# Nanobody mutations at a helical site on a Geobacillus cytosolic protein

An aspartate stands out among the leucines and valines of a largely helical surface on the target, a cytosolic protein from Geobacillus. The binder directed at this surface is a nanobody (VHH). Every structure and every effect on binding described here is predicted by computation, not measured.

Target sequence: MDMAKLTSDALDIIRQYAALLETVEEGLDYVAASFSDPRRMHADVLLSDVLLALGKIGETNVYLEQLFAEENDFVRHLERFVDVLDAAAALDGQFSDAAAKERIVCGRLSPAFQAWKAAVSGRLRRYVVQ

Starting nanobody sequence: QVQLVETGGGLVQPGGSLRLSCTASGFTFDYYSLNWVRQAPGKGLEWLSSISVLFGRTTYADSVKGRFTISRDNAKNTLYLQMNSLQPDDTAVYFCARSGFFRIFDDFDYWGQGTQVTVSS

The predicted pose of the binder on its target:
Amino acid sequence: MDMAKLTSDALDIIRQYAALLETVEEGLDYVAASFSDPRRMHADVLLSDVLLALGKIGETNVYLEQLFAEENDFVRHLERFVDVLDAAAALDGQFSDAAAKERIVCGRLSPAFQAWKAAVSGRLRRYVVQ
Amino acid sequence: QVQLVETGGGLVQPGGSLRLSCTASGFTFDYYSLNWVRQAPGKGLEWLSSISVLFGRTTYADSVKGRFTISRDNAKNTLYLQMNSLQPDDTAVYFCARSGFFRIFDDFDYWGQGTQVTVSS
């Protein structure tokens, strides 16, 4: 689907979604760095908001799958977000355990998000305004 | 109790400038991203600008980019919007709105009551 066939509302959603992906990646990088640098403040609050954002990304993926339903490869990439959500779910019940958080964030969640973001970002790049 | 209070609205001529302020209380200001949103007469809400906490990133809607500047003063718990080159289409009620650590679409949890900006001869 090219840019001329999208509504302005759909373009706004896509642009906000793309910006959110960049912000979540930056947030995960900050959280990951915080495990070895106690001067990095706010990491637990940031991680909580990253988890909320992942939920919203998952909801938006359903919308994008419908919008881009004829693009089978892109839809398959969007569906792989389940790998990111599975990694995030491993944090359930672990928020007070710093060692478990580090293993899960650094070893599972951040790598899964980076891999998934790389798979979906190329298709969206043409809609992002500088 | 969370409060956001906008001030600085008023009547201005086309081409003029205004600076809006939003004073926050009832929460740790440094932990939240803040946003400006407006509603023109008879229209829906239009997000204008955000300033994030952690990364200091500012973002703008295309309609205001280059004319409006968002900033914050954490010592005063105050958010600002500098508006230059104002035109009649900028006439609206302007709201400040709170997000979490960063903006997640238009999911704002607290809003101010708004301040009126009117651009006319």

Numbering is sequential along each chain and follows no antibody scheme. The aspartate is target Asp49, and the binder's CDR3 lies across it and the surrounding helical surface. CDR1 meets target His42 and Val45, while CDR2 meets Glu26, Tyr30 and Leu46. Each trial mutates the reference, meaning the best design so far, and is compared with it.

## Trial 1: p.Gly100Arg

The mutation p.Gly100Arg is predicted to boost binding. Glycine at this CDR3 position only grazes target Asp49, whereas arginine forms a salt bridge with it and rests against both Asp49 and Leu52. The gain probably comes from pairing opposite charges while covering a nonpolar neighbor. Binder Phe102 loses its contact with target Val24, but the variant becomes the reference.

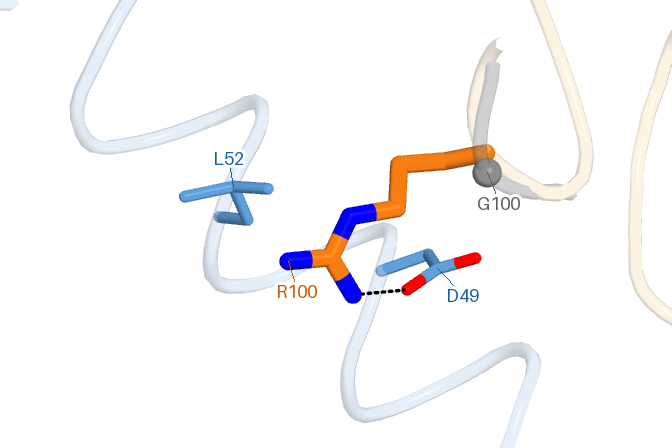
Close-up of p.Gly100Arg, with the old residue in gray, the new side chain in orange, and target Asp49 and Leu52 in blue. In every panel, a dashed line is a polar contact in that particular model; the description keeps to bonds found in a majority of the models.

## Trial 2: p.Ile104Arg

With p.Ile104Arg, computed binding goes down sharply. Ile104 in CDR3 sits against target Leu20, Leu52, Ala53 and Lys56. The variant has no reliable pose, so its contacts are unknown, but a positive charge plausibly fits poorly among nonpolar residues and beside a lysine. Ile104 stays.

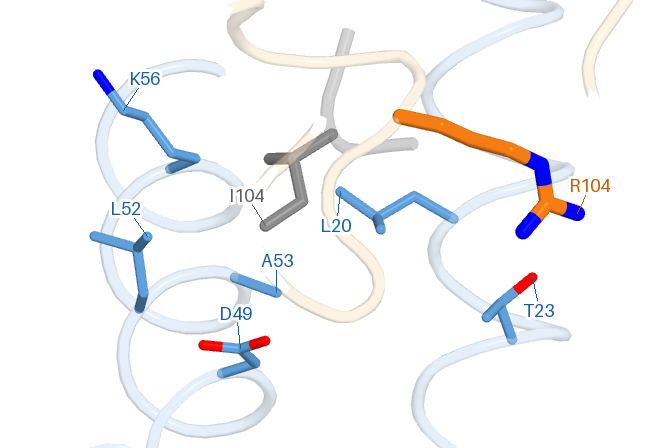
The p.Ile104Arg variant laid onto the reference pose, near target Leu20, Leu52, Ala53 and Lys56.

## Trial 3: p.Phe105Gln

The p.Phe105Gln variant is expected to be a much weaker binder. The ring of Phe105, also in CDR3, touches target Gln16, Tyr17, Leu20, Lys56 and Thr60. With glutamine, the nanobody cannot be placed with confidence. A polar amide is probably a poor substitute for the nonpolar surface that meets the target's leucine and tyrosine, and the mutation is dropped.

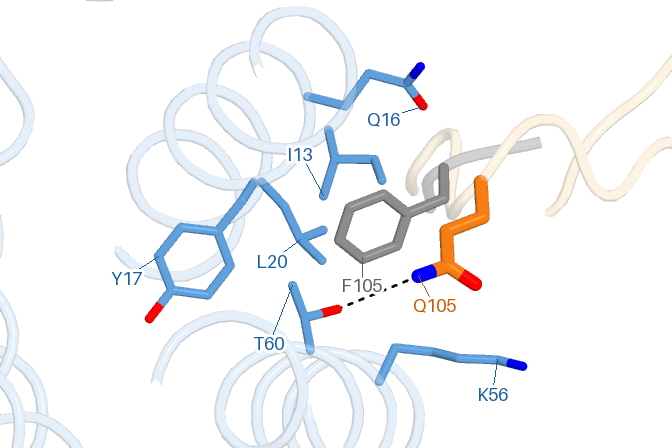
Close-up of p.Phe105Gln with target Gln16, Tyr17, Leu20, Lys56 and Thr60.

## Trial 4: p.Arg57His/p.Phe105Gly

The pair p.Arg57His/p.Phe105Gly is strongly disfavored by the calculation. Arg57 in CDR2 forms a salt bridge with target Glu26, which a shorter, mostly neutral histidine is unlikely to preserve. Glycine removes the whole side chain at binder position 105. No dependable complex emerges, and the cost cannot be divided between the mutations. Neither is kept.

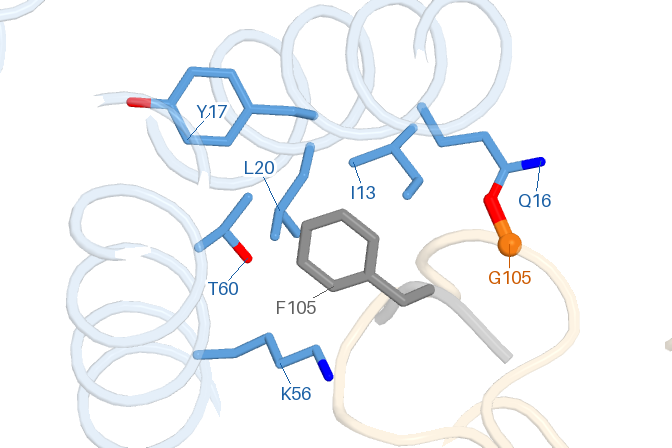
Close-up of p.Phe105Gly with target Gln16, Tyr17, Leu20, Lys56 and Thr60.

## Trial 5: p.Leu54Ile/p.Phe101Leu

The combination p.Leu54Ile/p.Phe101Leu is computed to be favorable. In CDR2, Ile54 touches target Tyr30 and Leu46, just as leucine does. In CDR3, Leu101 retains the packing against target Val45 and Leu46 and the backbone hydrogen bond to Asp49, but gives up phenylalanine's packing against His42 and Asp49.

Binder Phe55 meanwhile gains contacts with target Thr23 and Gly27. The two loops may settle better against the helices, although neither mutation can be credited alone. Both enter the reference.

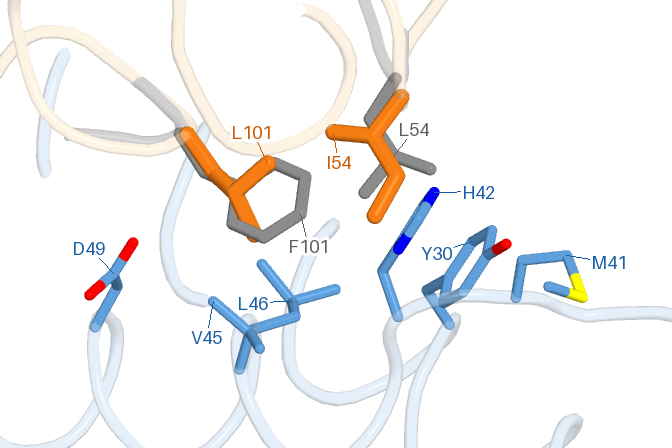
Close-up of p.Leu54Ile/p.Phe101Leu with target Tyr30, His42, Val45, Leu46 and Asp49.

## Trial 6: p.Tyr31Leu/p.Phe102Trp

Introducing p.Tyr31Leu/p.Phe102Trp is predicted to diminish binding greatly. In CDR1, Leu31 keeps tyrosine's contact with target His42 but not with Val45. In CDR3, Trp102 meets the same target residues as phenylalanine: Leu20, Thr23, Leu46, Asp49, Val50 and Ala53.

Nearby, binder Phe105 loses target Tyr17 and Leu20, and binder Leu101 trades packing against Val45 for Asp49. The larger indole may displace its neighbors in the loop, though this trial does not isolate it. The reference is unchanged.

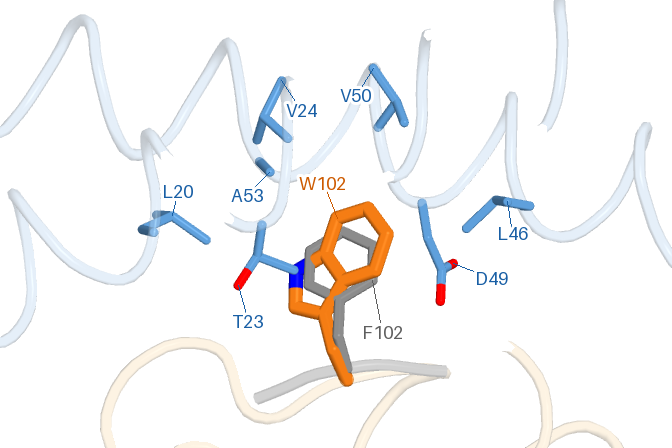
Close-up of p.Phe102Trp with target Leu20, Thr23, Val24, Leu46, Asp49, Val50 and Ala53.

## Trial 7: p.Ile54Val

Computed binding stays about level with p.Ile54Val. Valine, one carbon smaller, still touches target Tyr30 but no longer reaches Leu46. That contact seems dispensable from this position, perhaps because other binder residues also cover Leu46. The reference retains Ile54.

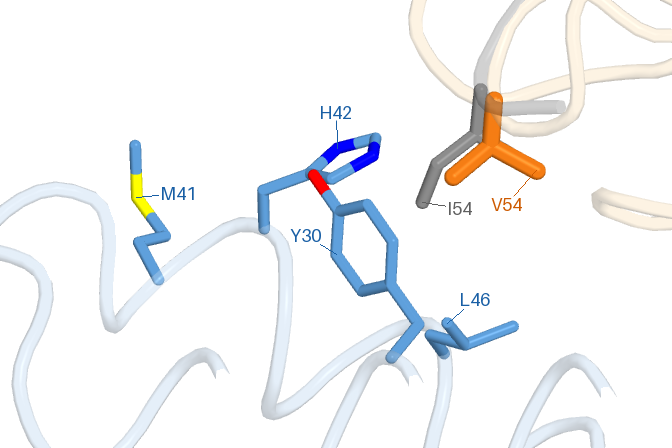
Close-up of p.Ile54Val with target Tyr30, Met41, His42 and Leu46.

## Trial 8: p.Phe55Asn

A nanobody carrying p.Phe55Asn is expected to be a weaker binder. Phe55 in CDR2 lies across target Thr23, Glu26, Gly27 and Leu46, while asparagine only brushes Glu26. The hydrogen bond from binder Arg57 to target Thr23 also disappears. A broad ring probably suits the space over a helical glycine better than a short amide does, and Phe55 remains.

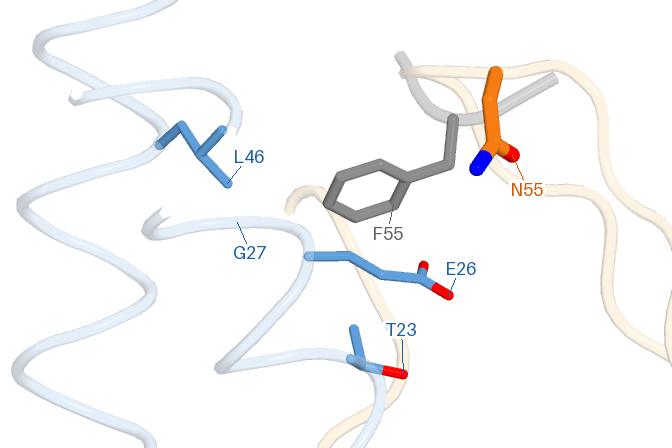
Close-up of p.Phe55Asn with target Thr23, Glu26, Gly27 and Leu46.

## Trial 9: p.Leu101Asn

The mutation p.Leu101Asn is computed to be highly unfavorable. Leucine rests on target Val45 and Leu46, and the variant yields no trustworthy pose for comparison. Asparagine is similar in size and could in principle make the same backbone hydrogen bond to Asp49, so lost hydrophobic packing is the likelier explanation. Leu101 is retained.

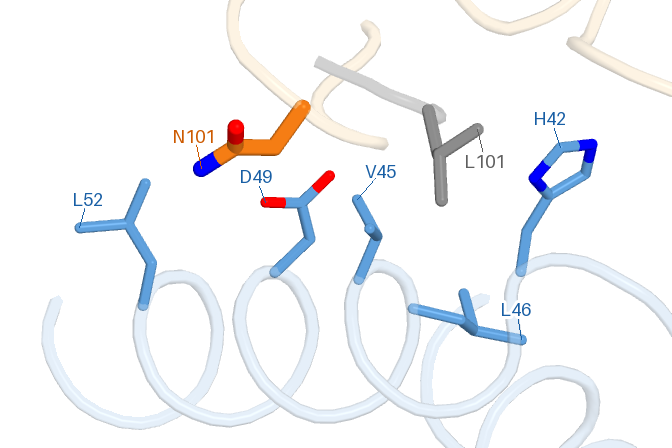
The p.Leu101Asn variant laid onto the reference pose, near target His42, Val45, Leu46, Asp49 and Leu52.

## Trial 10: p.Arg100Gly/p.Ile104Leu

Computed binding goes down steeply with p.Arg100Gly/p.Ile104Leu. Returning to glycine removes the salt bridge to target Asp49 and leaves position 100 without a stable contact. Leu104 keeps target Leu20 and Lys56 but exchanges Leu52 and Ala53 for Gln16.

Elsewhere, binder Leu101 loses its packing against Val45 and Leu46, and binder Ile54 loses Leu46. New contacts from binder Phe102 to Val24 and from Phe105 to Ile13 and Gln16 do not compensate. Trial 1 suggests that removing arginine contributes, while leucine's share is uncertain. Both mutations are discarded.

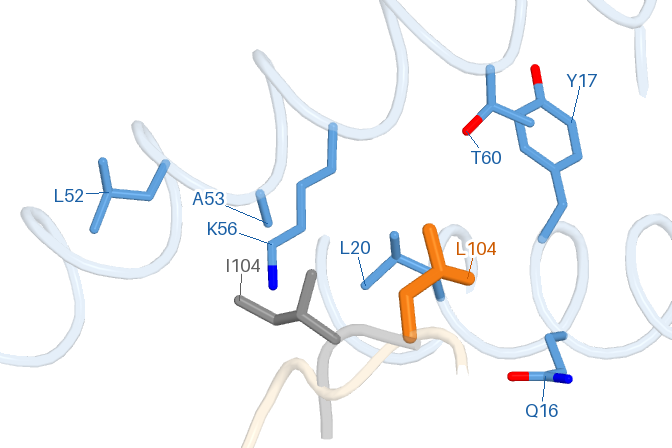
Close-up of p.Ile104Leu with target Gln16, Leu20, Leu52, Ala53 and Lys56.

## Trial 11: p.Ile104Leu/p.Phe105Leu

The calculation heavily disfavors p.Ile104Leu/p.Phe105Leu. In the reference, both positions touch target Leu20 and Lys56, but the double mutant has no credible placement. Since both replacements are hydrophobic, side-chain shape or reach probably matters at one or both positions. The reference stands.

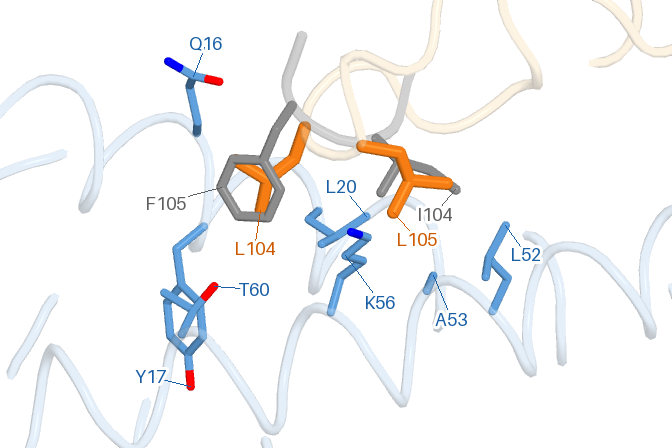
Close-up of p.Ile104Leu/p.Phe105Leu with target Gln16, Tyr17, Leu20, Leu52, Ala53, Lys56 and Thr60.

## Trial 12: p.Leu101Arg/p.Arg103His

The p.Leu101Arg/p.Arg103His variant is expected to be a far weaker binder. One mutation puts a charge where leucine meets target Val45 and Leu46. The other replaces a CDR3 arginine that hydrogen-bonds to target Gln16. Either could be costly, and the modelled complex is too uncertain to show new contacts. Neither is carried forward.

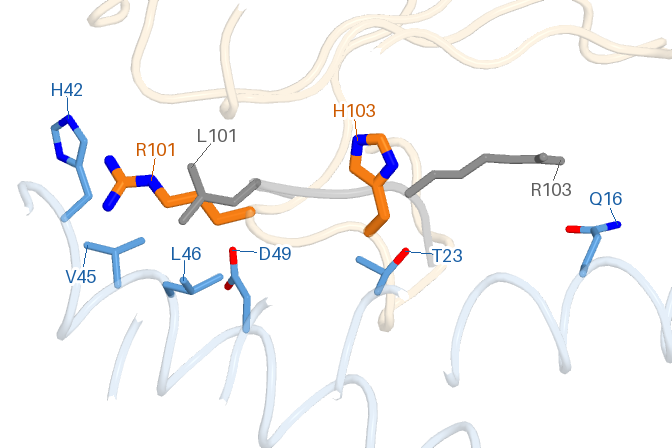
The p.Leu101Arg/p.Arg103His variant laid onto the reference pose, near target Gln16, Val45, Leu46 and Asp49.

## Trial 13: p.Leu101Ile/p.Asp107Thr

Together, p.Leu101Ile/p.Asp107Thr are predicted to diminish binding severely. Ile101 preserves the packing against target Val45 and Leu46 and the backbone hydrogen bond to Asp49. At CDR3 position 107, both aspartate and threonine only skim target Lys56 in this comparison, and binder Ile54 trades Leu46 for His42. These small differences do not explain so large an effect. The pair is set aside.

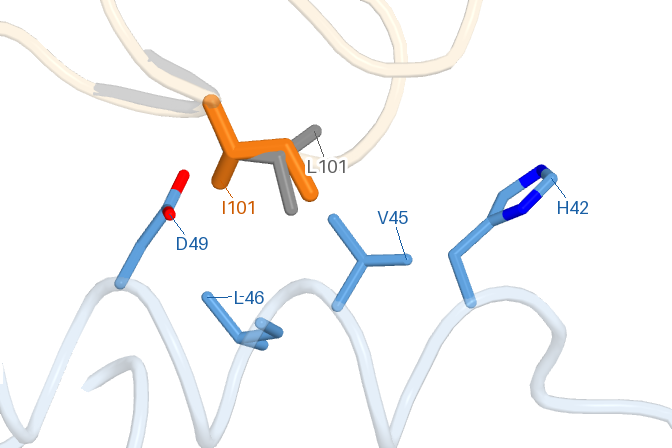
Close-up of p.Leu101Ile with target His42, Val45, Leu46 and Asp49.

## Trial 14: p.Ile104Pro

The mutation p.Ile104Pro is computed to be very unfavorable. No convincing pose is found. Proline restricts the backbone and lacks an amide hydrogen, so it may distort CDR3 as well as forfeit isoleucine's fit against target Leu20, Leu52, Ala53 and Lys56. The reference keeps Ile104.

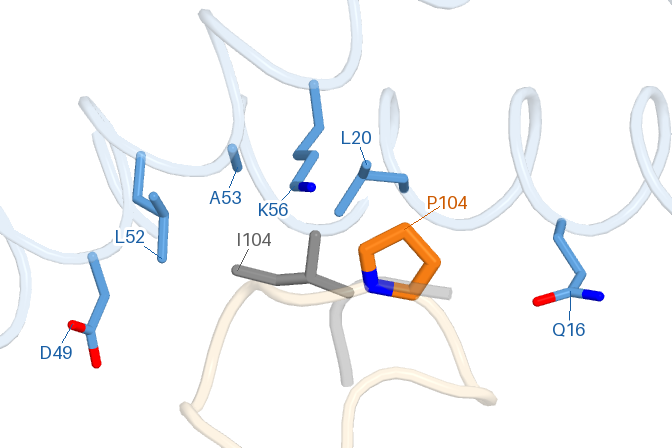
The p.Ile104Pro variant laid onto the reference pose, near target Leu20, Leu52, Ala53 and Lys56.

## Trial 15: p.Tyr31Leu/p.Phe105Met

With p.Tyr31Leu/p.Phe105Met, computed binding goes up. Leu31 again keeps target His42 and loses Val45. Met105 retains target Gln16, Tyr17, Leu20 and Lys56 but loses Thr60, and binder Asp106 comes close to the like charge of target Asp12.

The contacts do not account for the gain. Flexible methionine may adapt well to this surface, but its effect is not separated from that of Leu31. Both are adopted. Because Leu31 is tolerated here, Trp102 becomes the likelier cause of the decline in trial 6.

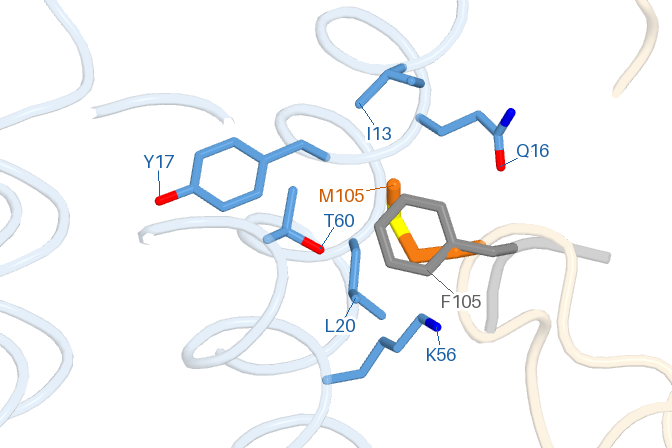
Close-up of p.Phe105Met with target Gln16, Tyr17, Leu20, Lys56 and Thr60.

## The design with p.Tyr31Leu/p.Leu54Ile/p.Gly100Arg/p.Phe101Leu/p.Phe105Met

The trial 15 variant is the best overall. Its interface is modelled with confidence, and it is expected to be a much stronger binder than the starting nanobody.

Final sequence: QVQLVETGGGLVQPGGSLRLSCTASGFTFDLYSLNWVRQAPGKGLEWLSSISVIFGRTTYADSVKGRFTISRDNAKNTLYLQMNSLQPDDTAVYFCARSRLFRIMDDFDYWGQGTQVTVSS

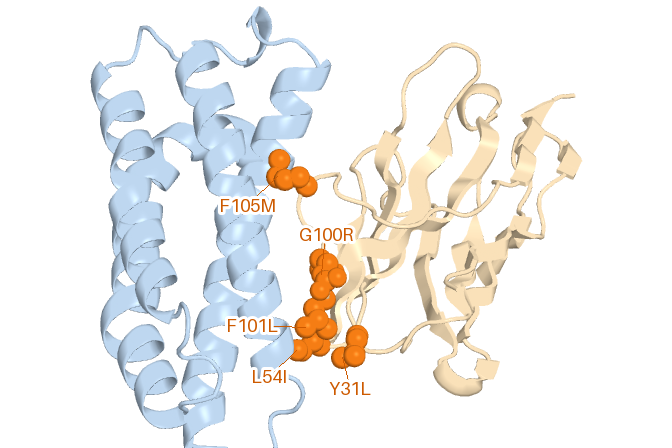
The whole final complex, with the target in pale blue, the binder in pale orange and the side chains that differ from the start as orange spheres.

## What the target wants from a binder

The predictions favor a CDR3 with well-fitted hydrophobic side chains at positions 101, 102, 104 and 105. Binder Leu101 covers target Val45 and Leu46, Phe102 spans the helices bearing Leu20 and Val50, and Ile104 meets Ala53 and Lys56. At position 105, methionine or phenylalanine reaches target Tyr17 and Leu20.

Around this core, the favored design pairs charges: binder Arg100 with target Asp49, Arg57 with Glu26, and Asp107 with Lys56. Only Arg100 is tested alone, and the Asp107 bridge varies between models. Binder Arg103 adds a hydrogen bond to target Gln16. In CDR2, the calculation prefers phenylalanine to asparagine at position 55 and accepts isoleucine or valine at 54.

The predictions argue against polar amides at binder positions 101 and 105, arginine or proline at 104, and probably extra bulk at 102. Even conservative swaps in CDR3 call for caution, since Ile101, Leu104 and Leu105 appear only in double mutants with far weaker computed binding.